# Redesigning a nanobody against a halobacterial output domain

The target is a halobacterial output domain-containing protein from Natrialbaceae: MANGGDTADTSIRTATSQAVVEAVATAEGIPPAELCPPEYEPLHDVIDPEALDALFAPRSHGGPRPGGTVTFTYCGYDVTVETDGTVRLE

The starting binder is a nanobody (VHH) of 115 residues: EVQLVESGGGLVQAGESLRLSCAASGSTSRIRVMGWYRQPPGKQREGVAAIFSSGKPSYAESVKGRFAISKANAKNTVYLQMNSLRPEDTAVYYCKVRAGLQNYWGQGTQVTVSS

Folding the sequences together gives this model.
Amino acid sequence: MANGGDTADTSIRTATSQAVVEAVATAEGIPPAELCPPEYEPLHDVIDPEALDALFAPRSHGGPRPGGTVTFTYCGYDVTVETDGTVRLE
Amino acid sequence: EVQLVESGGGLVQAGESLRLSCAASGSTSRIRVMGWYRQPPGKQREGVAAIFSSGKPSYAESVKGRFAISKANAKNTVYLQMNSLRPEDTAVYYCKVRAGLQNYWGQGTQVTVSS
């Protein structure tokens, strides 16, 4: 979880892969820990979580990452990760 | 709107087999996941098997090696082949599909395995 208050340059952020899991768990109405097989496919079967995290990680210098969007299907949702790292479900 | 038609439940003896079917109709182009859940008497509903949009199956450990899920892609129908049935497999079995942002559930079909 990012600290509140000012938009200070902190290197601690929720990883994008974790944000995706949390968004889907919220949409399903369950805790993230219950988003697991057999009912739910693991994220790594759909997209490499490490690669996803790397694409959207803040730079070590604290500047914003230039980026694009990533879209994929996960747990029956069309997931979009926006340029700013925001996760949107359809 | 998706409509689900379940079939194949019934009463069998331990060691026998049963095959469940769930056919989805209506707005099926958005179906991404189809699966089976069960609710044993006096227990919470639990996941049994799913087949994901990739075609990859997933199983609960308690049924692995005995149950097989499959899908007829052209018909949006999922099957659950249940072999070597045990009394503990007794439950109401439910089909579930995800289409768009909505989950759809079947009415449930009773499977009873007598010893």

Residues are numbered sequentially along each chain, without an antibody numbering scheme. All structures here are computer models, and every effect on binding is predicted from them rather than measured.

The site spans an acidic target loop from P37 to E41, helical residues including E28, and the strands and connecting loop from T73 to D78. At the outset, binder R32 in CDR1 pairs with target D78, while CDR2 and nearby framework residues meet the acidic loop. In CDR3, K96 and R98 both form salt bridges with target E28. Each round mutates the current lead, initially the starting binder.

## Round 1: S53R + S58D

With S53R + S58D, binding is expected to fall sharply, and no reliable pose emerges. In the starting CDR2, S53 grazes target T73, while S58 rests on target P38 and hydrogen-bonds to its backbone. Aspartate may be unwelcome beside an acidic loop, or arginine too bulky at 53. Neither is kept.

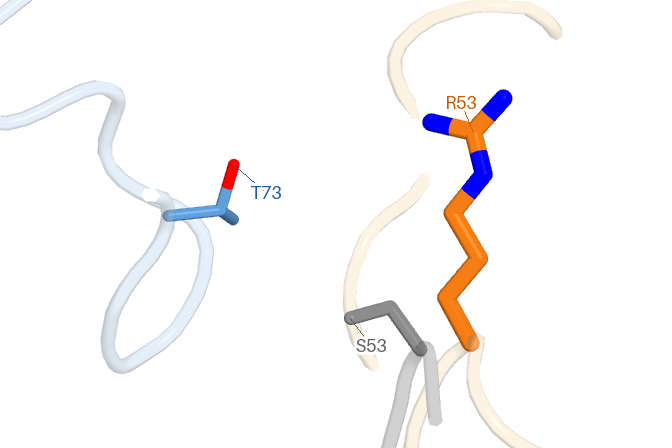
S53R near target T73, with the variant laid onto the earlier pose, the old side chain gray, the new one orange and target residues blue. Throughout, dashed lines are the polar contacts of just the one model drawn; a bond that most other predictions lack is treated as absent in the text.

## Round 2: R98K + N103K

R98K + N103K is predicted to make the nanobody bind better. In CDR3, K98 preserves the arginine's salt bridge to target E28 and its contacts with target G76 and Y77. N103 only brushes that glutamate, whereas K103 forms a salt bridge with it. Binder K96 loses its own bridge to E28, and binder A60 settles against target P38. The added charge plausibly suits this acidic surface, though neither mutation is tested alone. The pair becomes the current lead.

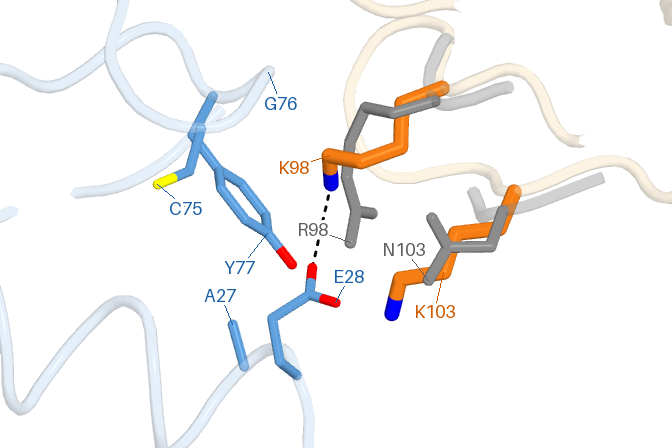
R98K + N103K beside target A27, E28, C75, G76 and Y77.

## Round 3: F52Y + Y59F

With F52Y + Y59F applied, predicted binding is reduced. In CDR2, F52 lies against target E39, Y40 and E41. Tyrosine keeps the last two, but exchanges E39 for packing and a backbone hydrogen bond at target P38. Binder residue 59 skims P38 with either ring, and binder K96 regains target E28. The new polar contacts bring no net benefit, and the lead stands.

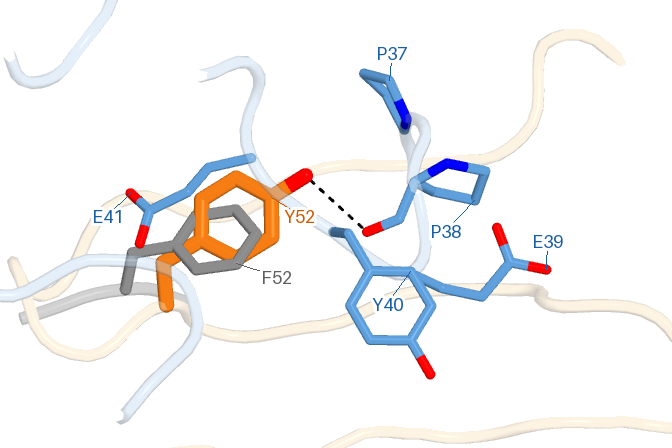
F52Y against the target loop from P37 to E41.

## Round 4: A50L + K98G

A50L + K98G signals a large predicted loss of affinity, with no dependable pose. Glycine removes the CDR3 side chain that pairs with target E28 and lies along target G76 and Y77. Leucine adds bulk in CDR2, where A50 only just reaches target P38. Lost contacts or crowding could each be responsible, and both mutations are dropped.

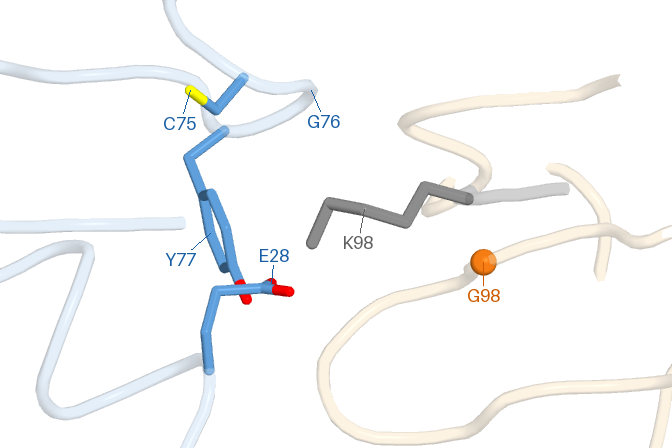
K98G with target E28, C75, G76 and Y77.

## Round 5: Y59F + K103E

Once Y59F + K103E is introduced, binding is expected to drop steeply, and the model cannot place the binder confidently. Binder Y59 has only a glancing contact with target P38, but K103 has a salt bridge with target E28. Reversing that charge probably turns attraction into repulsion, although Y59F may add to the cost. The lead is unchanged.

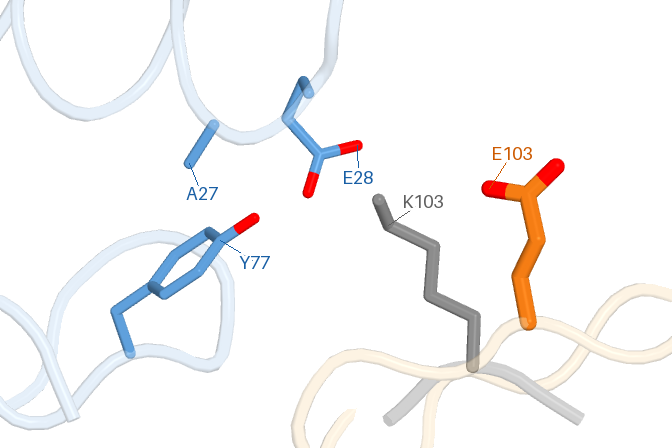
K103E near target A27, E28 and Y77.

## Round 6: R32H + Y59M

R32H + Y59M makes the modelled binder bind less well. In CDR1, R32 lies against target T73 and G76 and forms a salt bridge with target D78. Histidine, shorter and mostly neutral, retains only G76. Binder K98 also loses its packing on target G76 and Y77, while M59 remains marginal at target P38. Thinner contact along these strands may explain the decline, and the pair is set aside.

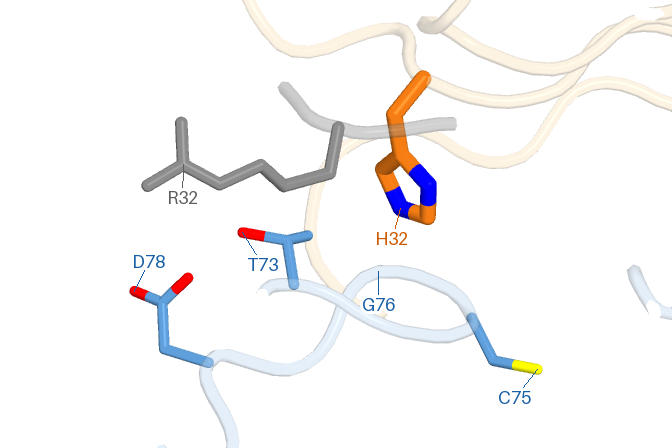
R32H beside target T73, C75, G76 and D78.

## Round 7: V33S + L101I

With V33S + L101I in place, computed binding weakens. In CDR1, V33 brushes target C75 and G76, and serine brushes only G76. In CDR3, isoleucine lies on target Y77 and E90 just as leucine does. Binder K96 even regains target E28, while K98 and K103 add hydrogen bonds to the target backbone. These contacts do not explain the loss, and neither mutation is retained.

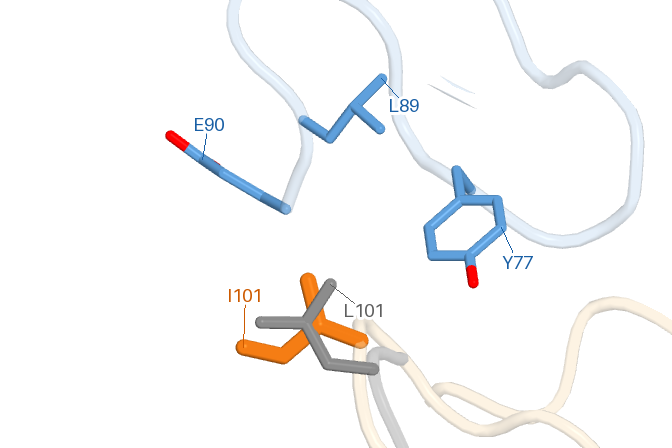
L101I with target Y77, L89 and E90.

## Round 8: F52I + K103R

F52I + K103R points to a severe loss in predicted affinity and yields no trustworthy pose. Arginine preserves the charge that binder K103 offers target E28, though with a different shape. Isoleucine replaces the flat ring covering target E39 to E41 with a branched side chain. That seems the more disruptive change, but the pairing cannot establish it. The lead stays.

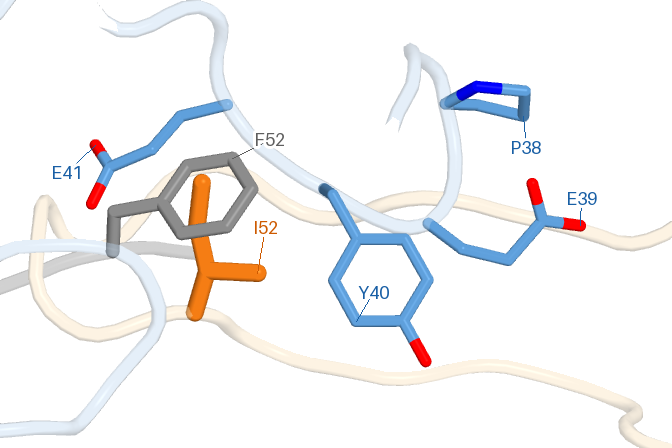
F52I at target P38, E39, Y40 and E41.

## Round 9: F52P + Y59F

For F52P + Y59F, binding is expected to decrease greatly, again without a settled pose. Proline removes the ring lying on target E39 to E41 and constrains the CDR2 backbone. Round 3 has the same Y59F, at the fringe of target P38, yet keeps a pose with tyrosine at 52. Proline therefore appears much less well tolerated there. The variant is discarded.

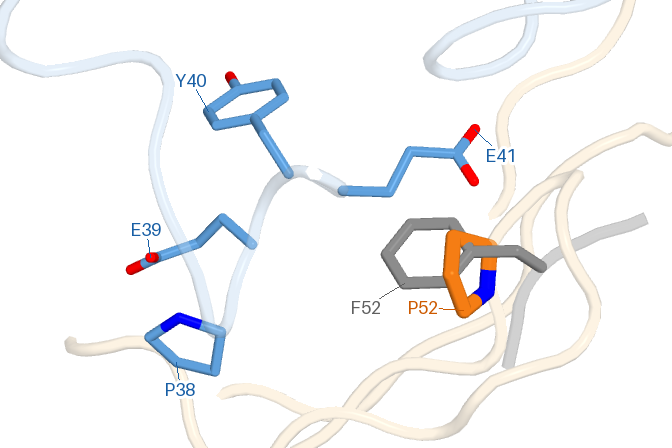
F52P facing target P38, E39, Y40 and E41.

## Round 10: V33M + K56R

V33M + K56R improves predicted binding, and the pose shifts. Binder residue 33 trades light contact with target C75 and G76 for methionine packing on target E39. In CDR2, K56 pairs with target D45, whereas R56 forms a salt bridge with target E41, rests on V46 and hydrogen-bonds to the T73 backbone. Arginine's broad guanidinium group is well suited to engaging several partners.

Binder R32 moves from target D78 to E28 and Y77, while binder G47 and A60 lose their contacts with the acidic loop. The gain belongs to the pair and its rearranged interface, and this variant becomes the current lead.

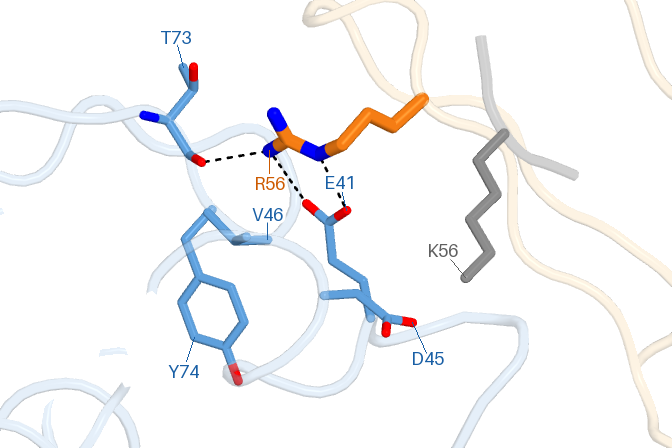
K56R among target E41, D45, V46, T73 and Y74.

## Round 11: R32Y + L101R

With R32Y + L101R applied, modelled binding is reduced. Binder R32 bridges to target E28 and hydrogen-bonds to Y77. Tyrosine gives up both, keeps G76 and turns to target E41 and C75. Binder R101 reaches target Y77, where leucine now has no lasting contact. However, binder M33 and Y37 lose contacts with target E39, and binder F52 loses C75. As in round 6, replacing R32 accompanies losses elsewhere, suggesting that it helps seat the binder. The lead holds.

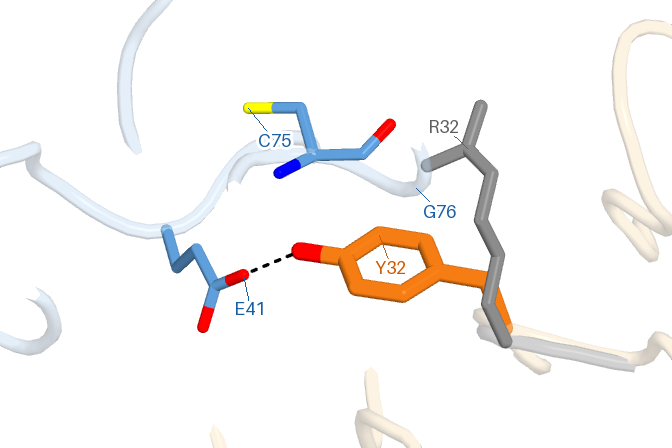
R32Y with target E41, C75 and G76, the old binder laid onto the new pose.

## Round 12: S54G + Y59T

S54G + Y59T indicates a major predicted affinity loss, leaving the pose unresolved. Glycine removes the side chain resting on target T73 and may loosen CDR2. Binder Y59 only skirts target P37 and P38, so any cost of threonine might arise within the nanobody itself. Neither is carried forward.

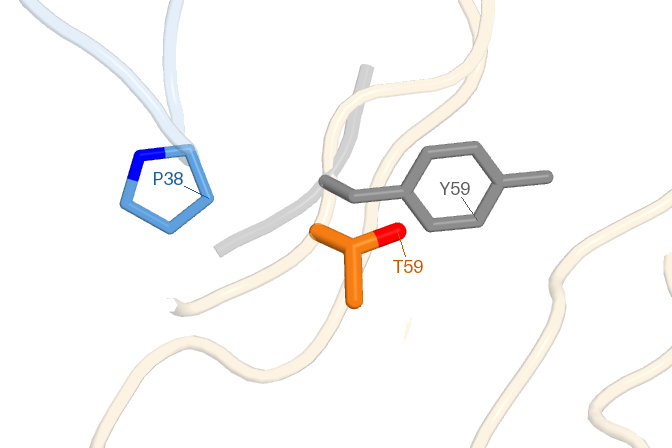
Y59T near target P38.

## Round 13: R56S + L101M

Once R56S + L101M is made, binding is expected to fall far below the current lead's, with no credible pose. Serine lacks the charge and reach with which binder R56 engages target E41, V46 and T73. Since binder L101 has no stable target contact to lose, R56S is the likelier cause. The lead is retained.

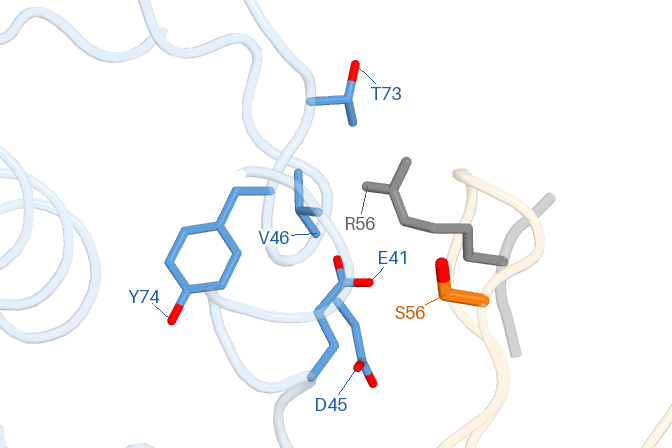
R56S with target E41, D45, V46, T73 and Y74.

## Round 14: F52I + Y59L

F52I + Y59L is predicted to make binding much worse, and no convincing pose forms. Binder F52 now spans target E39, E41, C75 and G76, while Y59 remains at the edge of target P37 and P38. Isoleucine at 52 has now accompanied a steep loss with two different partner mutations, suggesting that this surface favors a flat ring. Both changes are dropped.

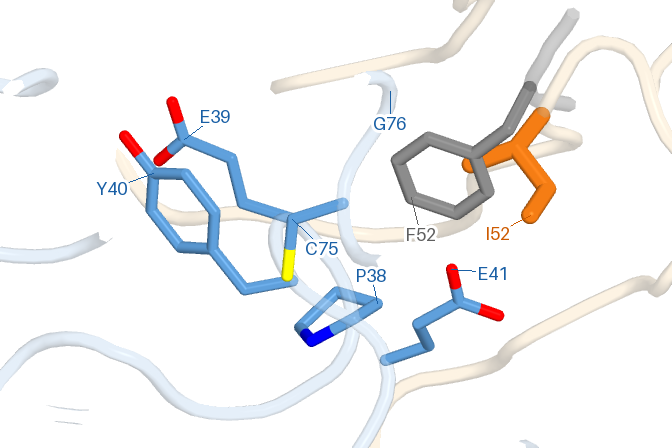
F52I between the target's P38 to E41 loop and its C75 and G76.

## Round 15: R56K + Y59M

With R56K + Y59M applied, computed binding is greatly reduced and the pose is uncertain. Lysine keeps the charge but may not reproduce arginine's simultaneous contacts with target E41, V46 and T73. Yet earlier leads accommodate K56, so the context of binder M33 or the loss of Y59, beside target P37 and P38, may matter too. The lead does not change.

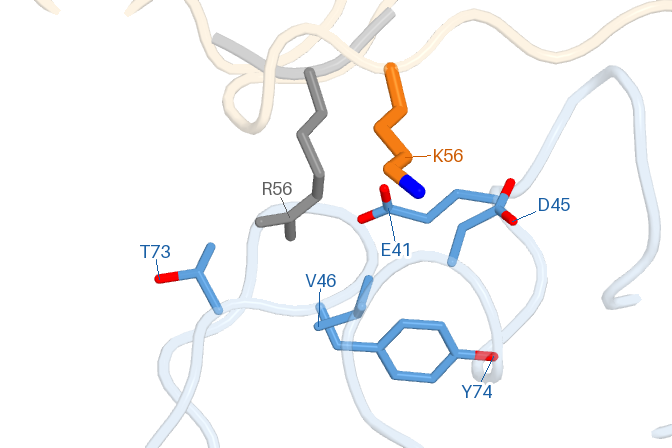
R56K beside target E41, D45, V46, T73 and Y74.

## Round 16: K98R + L101Q

K98R + L101Q brings a predicted affinity gain. Binder K98 already forms salt bridges with target E28 and E39. Arginine keeps both, replaces a hydrogen bond to target Y40 with packing, and bonds to the backbones of target E39 and C75. Binder Q101 only grazes target A27 and Y77, where leucine has no steady contact.

Binder R32 exchanges its E28 salt bridge and Y77 hydrogen bond for bonds to the target's G76 and E90 backbone, and binder K103 adds one to the E28 backbone. Arginine's extra donors plausibly suit the shifted pose, though Q101 may contribute. Both mutations are kept.

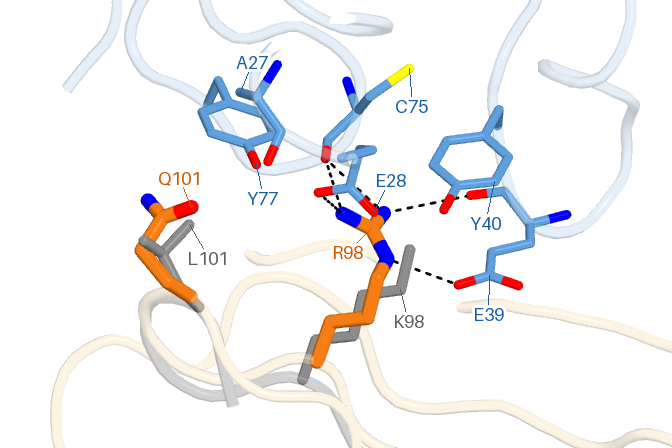
K98R + L101Q with target A27, E28, E39, Y40, C75 and Y77.

## The final design

The round 16 variant is the best overall, with a confidently modelled interface and far better predicted binding than the start. Position 98 returns to arginine, so the net change is V33M + K56R + L101Q + N103K.

Its sequence is: EVQLVESGGGLVQAGESLRLSCAASGSTSRIRMMGWYRQPPGKQREGVAAIFSSGRPSYAESVKGRFAISKANAKNTVYLQMNSLRPEDTAVYYCKVRAGQQKYWGQGTQVTVSS

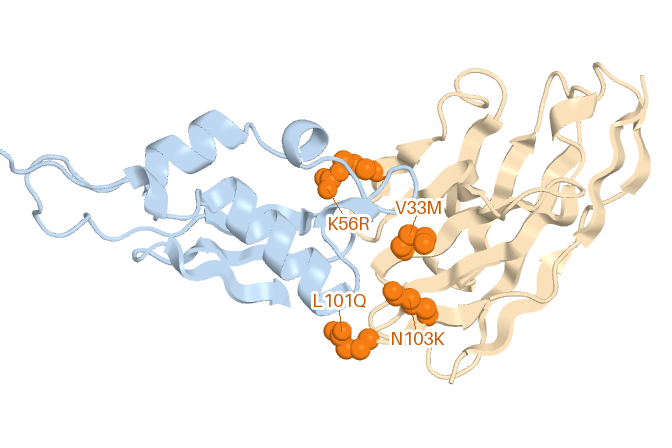
The final complex, with the target pale blue, the binder pale orange and side chains that differ from the start shown as orange spheres.

## What the target wants

The predictions favor long, positive side chains that meet the target's glutamates and also bond to its backbone. Binder R56 serves target E41, R98 links E28 with E39, K103 reinforces E28, and K96 pairs with E39. Binder R32 holds the target's G76, Y77 and E90. Lysine at 98 also works, so the choice between the two bases appears to depend on the pose.

Around these charges, the models favor phenylalanine at binder position 52, against target E39, E41 and C75, with binder M33 and Y37 meeting E39. Small serines at 54 and 58 fit against target T73 and P38, while position 101 ends up peripheral.

The predictions argue against acidic residues at binder positions 58 and 103, drastic shortening at 56 or 98, and replacing R32 or F52. Y59 is also best left alone, since every variant that changes it fares worse despite its slight contact. Because all mutations come in pairs, these preferences for individual positions remain inferences.